Substitutions in a nanobody directed at a Paraburkholderia Rieske protein

A loop tryptophan was the most distinctive residue of this site on a Rieske 2Fe-2S domain-containing protein from Paraburkholderia. Around it lay two isoleucines and several acidic side chains. The structures and binding changes described here were all computed, and none was measured.

Target: MAAGTKDDDGCSPPSGRDAPSNAPQSAPWVDVMDADDLWIGDMIEAQTVVGPLLLVNIDGSVHAYENRCPHKGGRLSEGEFVNGVIVCPNHRWEFCAHSGRGINPAGAQLNRYAVQIVDGRILIAARTP

Starting nanobody: QVQLVESGGGLVQAGGSLRLSCAASESTLSIISTGWFRQAPGPEREFVATIQSINGGTYYRNSVKGRFTISRDNAKNTVYLQMNNMKPEDTAVYYCAAKVRLSPRVGLIKIYWGQGTQVTVSS

Predicted complex (target, then binder):
Amino acid sequence: MAAGTKDDDGCSPPSGRDAPSNAPQSAPWVDVMDADDLWIGDMIEAQTVVGPLLLVNIDGSVHAYENRCPHKGGRLSEGEFVNGVIVCPNHRWEFCAHSGRGINPAGAQLNRYAVQIVDGRILIAARTP
Amino acid sequence: QVQLVESGGGLVQAGGSLRLSCAASESTLSIISTGWFRQAPGPEREFVATIQSINGGTYYRNSVKGRFTISRDNAKNTVYLQMNNMKPEDTAVYYCAAKVRLSPRVGLIKIYWGQGTQVTVSS
């Protein structure tokens, strides 16, 4: 009955201020896929020049991460995506799909890419130094 | 090489129910997810519901939550859409679609679509 709530895990839908509008203006954008091909509830791998990406669609909101669990390098796309939570197939580490923050265990973080949808295409910002 | 056959459409009074079926041809291809989409005159084809193959997770358009239920019968290779408390705005051609991974190494995917089935809700 503890009130140690899930609200403190940082796995709430973003307020809109968390949108990729914070991406660097000059970052090169990499074309990934047709946005219509990533359905609500999907978690899929896409191969890009920056490596394998994990793409998720949460209620129309697209998020992109490195398709690699920080624990032992598991392919997250082969795991589960349920109720906004990504579960690594290897040791079942859990991550918030909205932010990439670890839920179980806390403190881990997926490498996140900024996302933009332009002319029906999903683009991600390549990292810059 | 997945063929999808929809059935169960028709005319229903507002407040009524229909169940759509989407039978998939037997295939060795890896289906990632199956979904129902609909198209009314004018608007683009819109998402209704999806079901994920790995864990059976389901996702719904907000306007149908609590009224529609997507489910899968793996033995029959069939996905269903149970539509309850139907409204005139649910009138559309309903399409079944399956997203298939063609190549696990390069992540190549393809979407197969059914022919569509008309659903009409009279007020």

Numbering runs sequentially along each chain, without an antibody scheme. In the starting model, the nanobody surrounded target W39 with S33 of CDR1, framework F37, T50 of CDR2, and A97, K99 and I111 of CDR3. Its F47 and Y59 rested on target I40, while S33, Q52 and K99 made polar contacts with target D42. This design served as the first lead.

1. The first mutant was S33K/I109V. S33 had lain against target W39 and hydrogen-bonded to D42, while I109 only grazed target I44. Had the pair been adopted, the current lead would have been by far the better predicted binder. The mutant could not be placed reliably on the target. Lysine may have been too long for the space beside the tryptophan, but there were no contacts to check this against.

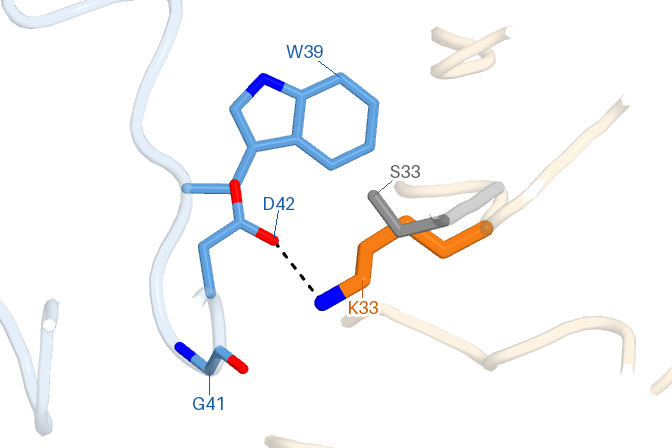
S33K near target W39, G41 and D42, with the old side chain gray, the new one orange and target residues blue. Only one of the repeated predictions is pictured each time, with dashes for its possible hydrogen bonds; only those that persist from model to model count as bonds in the text.

2. R105K/I109Y altered two CDR3 residues that had only brushed the target, at Q47 and I44 respectively. The predicted effect on affinity was beneficial, and this mutant became the current lead. K105 remained peripheral, but Y109 settled against target I44 and hydrogen-bonded to the E45 backbone. Tyrosine probably mattered more, since it offered both a broad ring and a hydroxyl that could reach the strand.

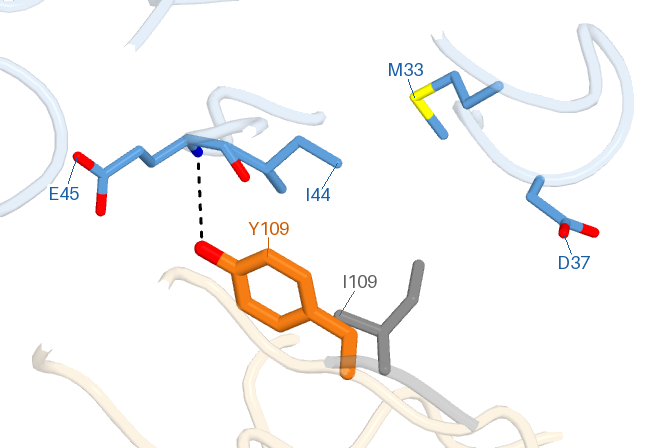
I109Y with target M33, D37, I44 and E45.

3. K105E/I111S replaced a lysine lightly touching target E45, Q47 and R75, and an isoleucine packed against target D37 and W39. Next to the current lead, this mutant was predicted to bind far worse. The pose shifted, and S111 hydrogen-bonded to target D37 and W39. Those bonds apparently did not repay the lost hydrophobic bulk, the extra negative charge near an acidic surface, or both.

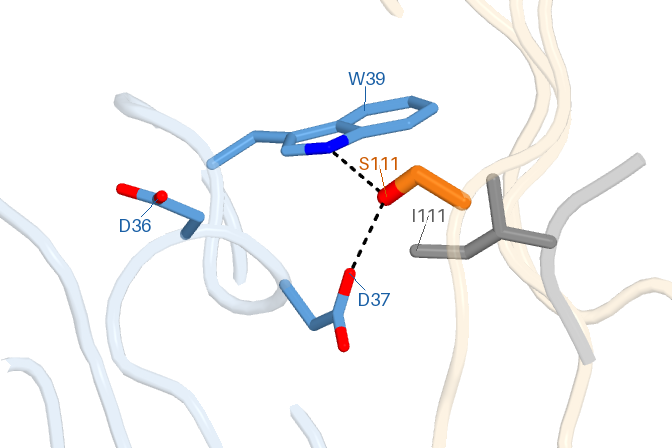
I111S with target D36, D37 and W39.

4. T34W/G35K changed two small CDR1 residues, each in marginal contact with target W39. With these substitutions, the current lead was expected to remain much the stronger binder. No dependable pose emerged. Two large side chains here might have crowded the tryptophan's berth or disturbed the nanobody's own fold.

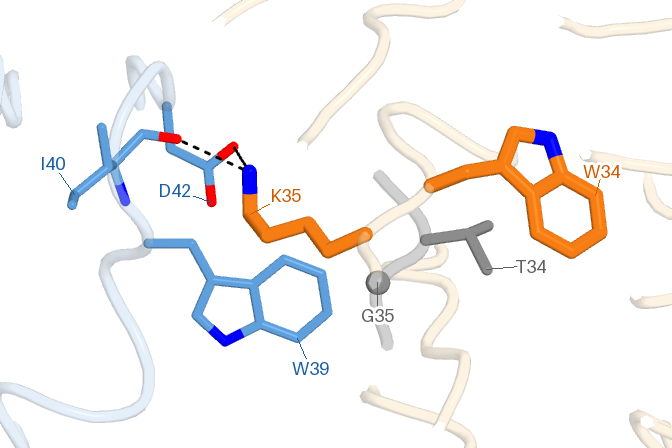
T34W and G35K with target W39, I40 and D42.

5. In K99F/V106R, the outgoing lysine had done three jobs on the target: a hydrogen bond to the D37 backbone, packing on W39 and a salt bridge with D42. V106 had skimmed target E45 and Q47. The computed effect on affinity was severely detrimental, and the complex could not be modelled with confidence. Phenylalanine can make neither polar interaction, which offered a likely explanation, though the arginine may have contributed.

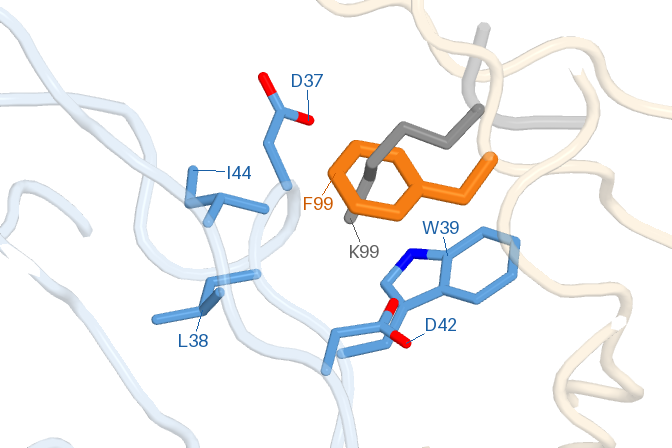
K99F with target D37, L38, W39, D42 and I44.

6. S33D/Y59S exchanged the serine beside target W39 and D42, along with the CDR2 tyrosine covering target I40 and G41. Compared with the current lead, the mutant bound worse in the prediction. D33 put a carboxylate close to that of target D42, and binder Q52 traded its bond to D42 for one to the G41 backbone. S59 still reached target I40 but no longer G41. Charge repulsion and reduced packing were both plausible costs.

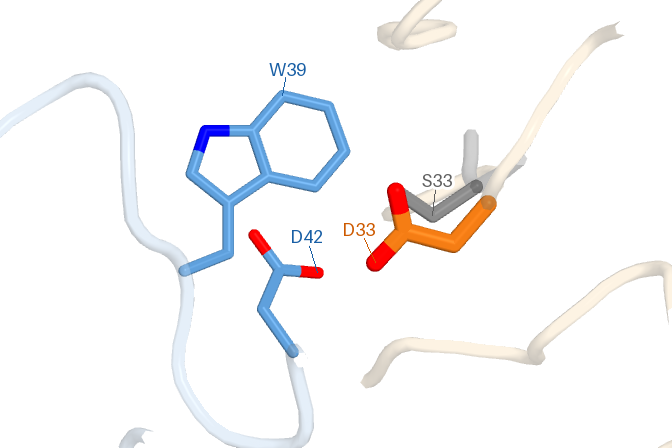
S33D with target W39 and D42.

7. Next came T34S/T50P. T34 had only a glancing contact with target W39, whereas T50 packed on that ring and hydrogen-bonded to the target's I40 backbone. Adopting them would have left the current lead the better predicted binder. S34 behaved much like the threonine, but P50 lost both interactions and merely grazed target I40. Proline has no hydroxyl and fits poorly into strands, making it the likelier cause.

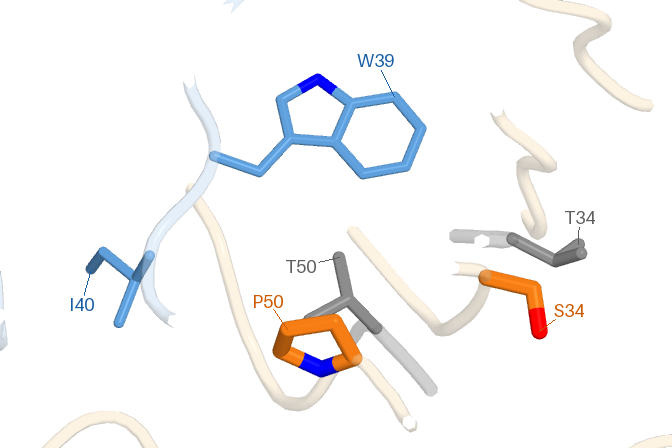
T50P and T34S with target W39 and I40.

8. K99E/P104E replaced the lysine paired with target D42 and a proline at the fringe of target E45 and R75. The expected effect on affinity was strongly unfavorable, with no credible pose. The charge reversal would have turned a salt bridge into a repulsion, and the second glutamate may have added to the conflict.

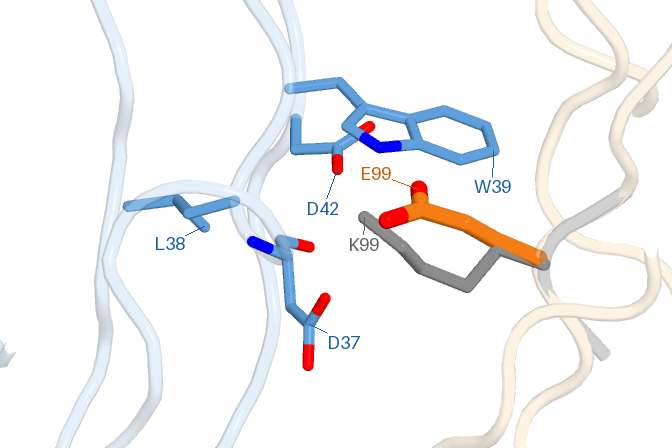
K99E, laid onto the earlier design's pose, with target D37, L38, W39 and D42.

9. A98V/K99F combined a change at an alanine just touching target W39 with removal of the same lysine. Relative to the current lead, predicted binding was far weaker. This time a pose was obtained: V98 stayed marginal, and F99 packed on target W39, D42 and I44. However, the lysine's polar bonds were gone, as was the bond from binder Q52 to target D42. A ring against a carboxylate seemed a poor replacement, despite small contact gains elsewhere.

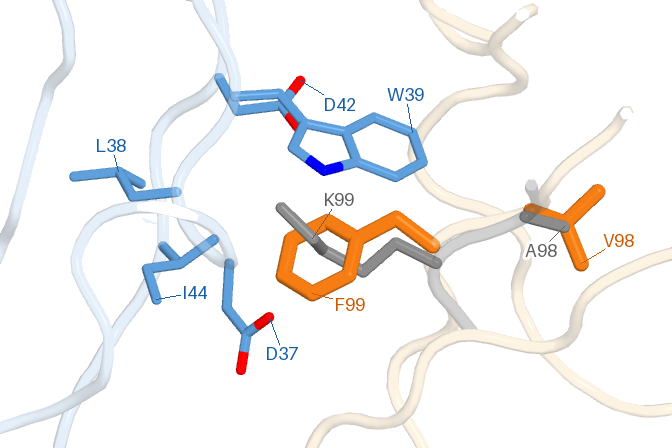
K99F and A98V with target D37, L38, W39, D42 and I44.

10. N55L/A97L introduced leucines for an asparagine skirting target F81 and V82 and an alanine packed against target W39. Had these gone ahead, the current lead would have stayed far in front in predicted binding. L55 lay on target E80, and L97 still met W39. The contacts did not explain so large a loss, though a greasy group on a glutamate or crowding of the tryptophan could have played a part.

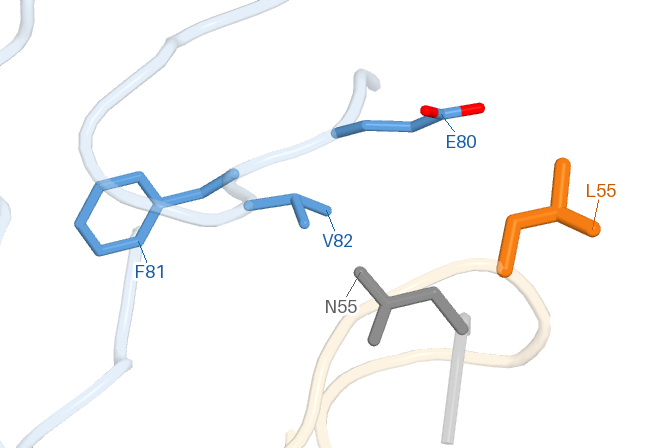
N55L with target E80, F81 and V82.

11. S33Y/G107S revisited the serine bonded to target D42 and changed a CDR3 glycine that scarcely reached target E45. The modelled effect on affinity was detrimental. Y33 packed on target W39 and D42 and bonded to the M43 backbone, while S107 only brushed target A46 and Q47. Neither binder position 33 nor Q52 now hydrogen-bonded to D42, so the ring may have covered that charge without satisfying it.

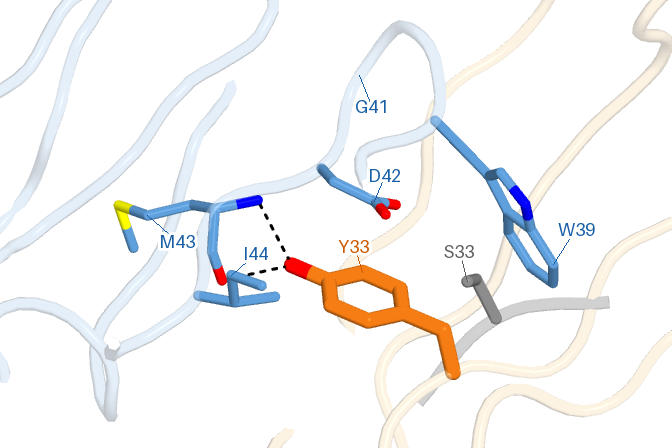
S33Y with target W39, G41, D42, M43 and I44.

12. Y59F/G107P removed the hydroxyl from the ring lying on target I40 and G41, and replaced the glycine near target E45. Next to the current lead, this mutant was predicted to bind better, and it took over as lead. F59 kept the tyrosine's packing and added target F81, while P107 rested on target E45 and Q47. A fully nonpolar ring probably suited that patch, and proline may also have stiffened CDR3.

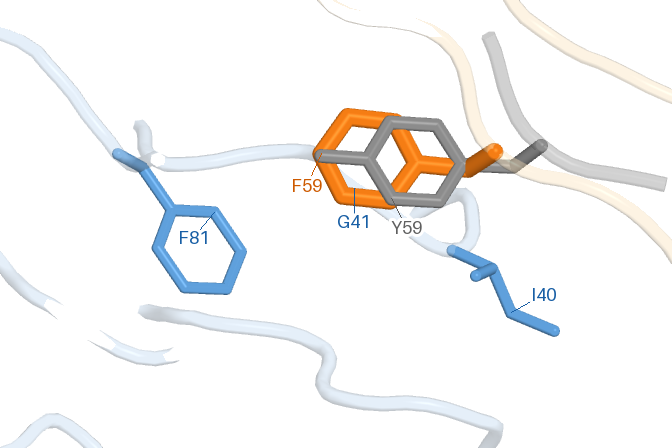
Y59F with target I40, G41 and F81.

13. N55R/I111L altered the asparagine at the edge of target E80, F81 and V82, and the isoleucine on target D37 and W39. With this pair, the current lead remained much the better binder by prediction. R55 formed a salt bridge with target E80 but also approached R92, a like charge. L111 lost target D37, and binder F59 lost target F81. These costs apparently outweighed the new ion pair.

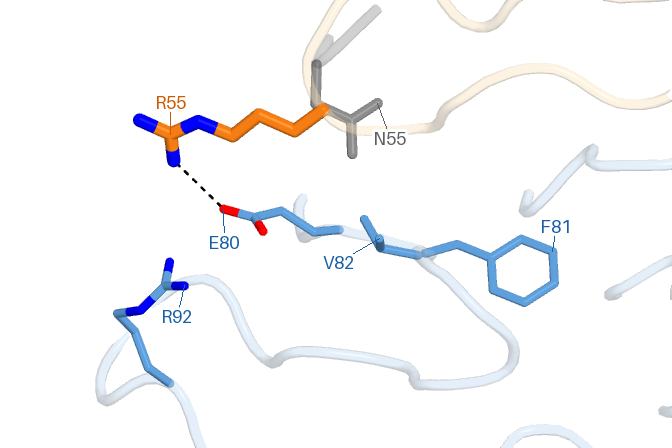
N55R with target E80, F81, V82 and R92.

14. S33M/K99S changed two residues that had each contacted both W39 and D42 of the target. The predicted effect on affinity was a large loss. M33 spread over target W39, G41 and D42, while S99 retained only the W39 packing. Binder Q52 also gave up target D42, bonding to the F81 backbone. As with the other replacements of K99, the aspartate had lost its countercharge, which was probably central.

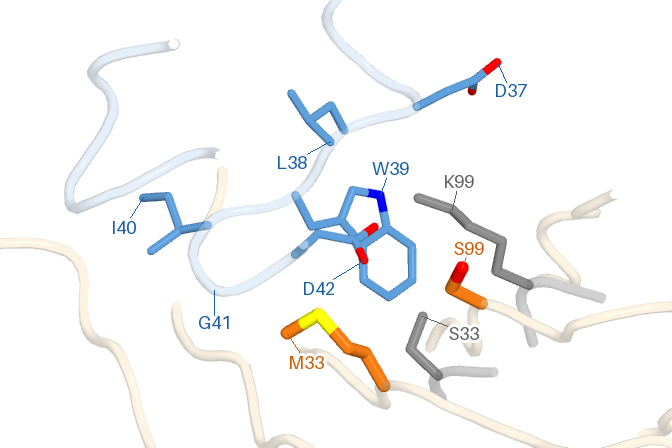
S33M and K99S with target D37, L38, W39, I40, G41 and D42.

15. I54Y/P107H replaced a CDR2 isoleucine grazing target E78 and G79 and the proline on target E45 and Q47. Against the current lead, computed binding was far worse. Y54 packed on target E80 and bonded to the F81 backbone, and H107 bonded to target E45 and R75. These gains did not account for the result. The loss of proline's rigidity, or of the contact between binder F59 and target F81, might have.

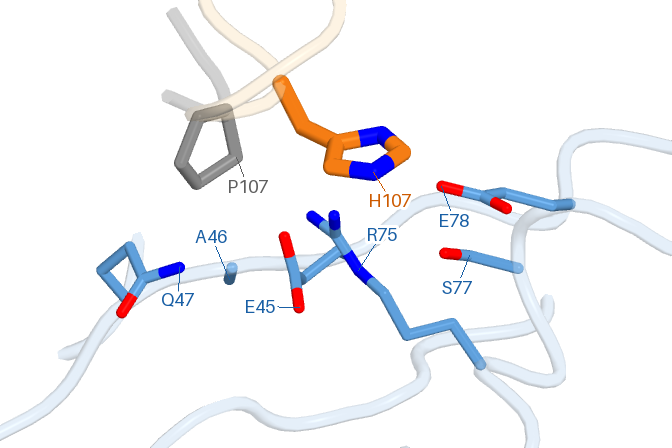
P107H with target E45, A46, Q47, R75, S77 and E78.

16. Q52R/G57A changed a glutamine hydrogen-bonded to target D42 and a glycine with no consistent target contact. With these in place, the current lead was outperformed in predicted binding, and the mutant succeeded it. R52 bonded to the target backbone at M43 and G79 and packed on M43 and F81, while A57 met target V82. Binder I54 gained target E78, and binder R101 formed a salt bridge with target E45. The wider interface seemed to outweigh the loss of the Q52 and S33 bonds to target D42.

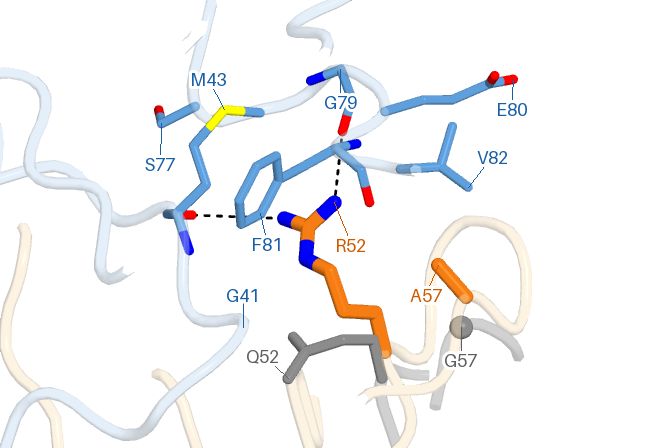
Q52R and G57A with target G41, M43, G79, F81 and V82.

17. S33N/R101E replaced the serine, now only packing on target W39, and the arginine that paired with target E45 while lying near R75. The expected effect on affinity was unfavorable. N33 restored a hydrogen bond to target D42, but E101 made no lasting contact. Binder R52 switched from the target's M43 backbone to G41, and binder I54 lost target E78. Breaking the salt bridge was the likeliest cost.

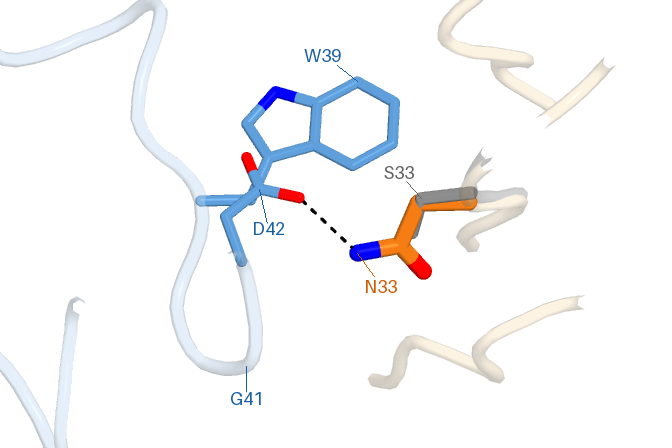
S33N with target W39, G41 and D42.

The best design was the mutant from step 16, carrying Q52R/G57A/Y59F/R105K/G107P/I109Y. It had a confidently modelled interface and was predicted to bind far better than the starting nanobody.

Final nanobody: QVQLVESGGGLVQAGGSLRLSCAASESTLSIISTGWFRQAPGPEREFVATIRSINGATFYRNSVKGRFTISRDNAKNTVYLQMNNMKPEDTAVYYCAAKVRLSPKVPLYKIYWGQGTQVTVSS

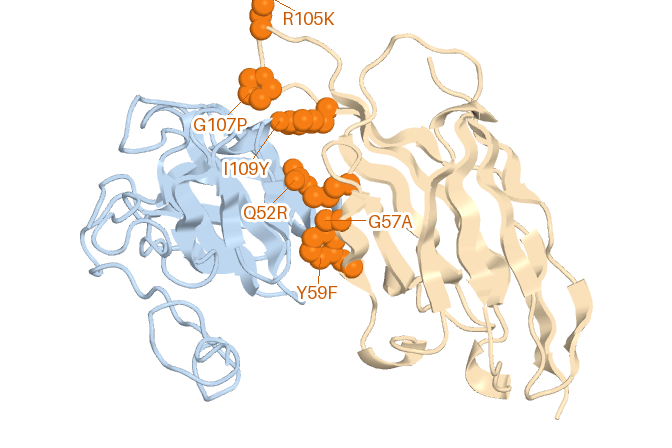
The whole final complex, with the target pale blue, the binder pale orange and side chains that differ from the start as orange spheres.

Because substitutions came in pairs, the preferences at single positions remain inferences. The predictions favored keeping the enclosure around target W39: small residues at binder positions 33 to 35 and 97, threonine at 50, isoleucine at 111 and the framework's F37, with F47 on neighboring target I40. The clearest preference was for binder K99, which lay along the tryptophan and paired with target D42. Every mutant lacking it fared far worse.

Beyond that core, the models favored phenylalanine at binder position 59 for target I40, G41 and F81, arginine at 52 to reach the backbone of target M43 and G79, and alanine at 57 against target V82. Along the target strand from I44 to Q47, they favored tyrosine at binder position 109, proline at 107 and the retained arginine at 101 opposite E45.

The predictions argued against adding carboxylates opposite this acidic surface, enlarging the residues around target W39, putting proline at binder position 50, or placing bulkier side chains at 54 and 55. New hydrogen bonds and salt bridges were not enough in themselves, and the predicted gains came from extending the interface while the tryptophan's enclosure and the K99 salt bridge stayed in place.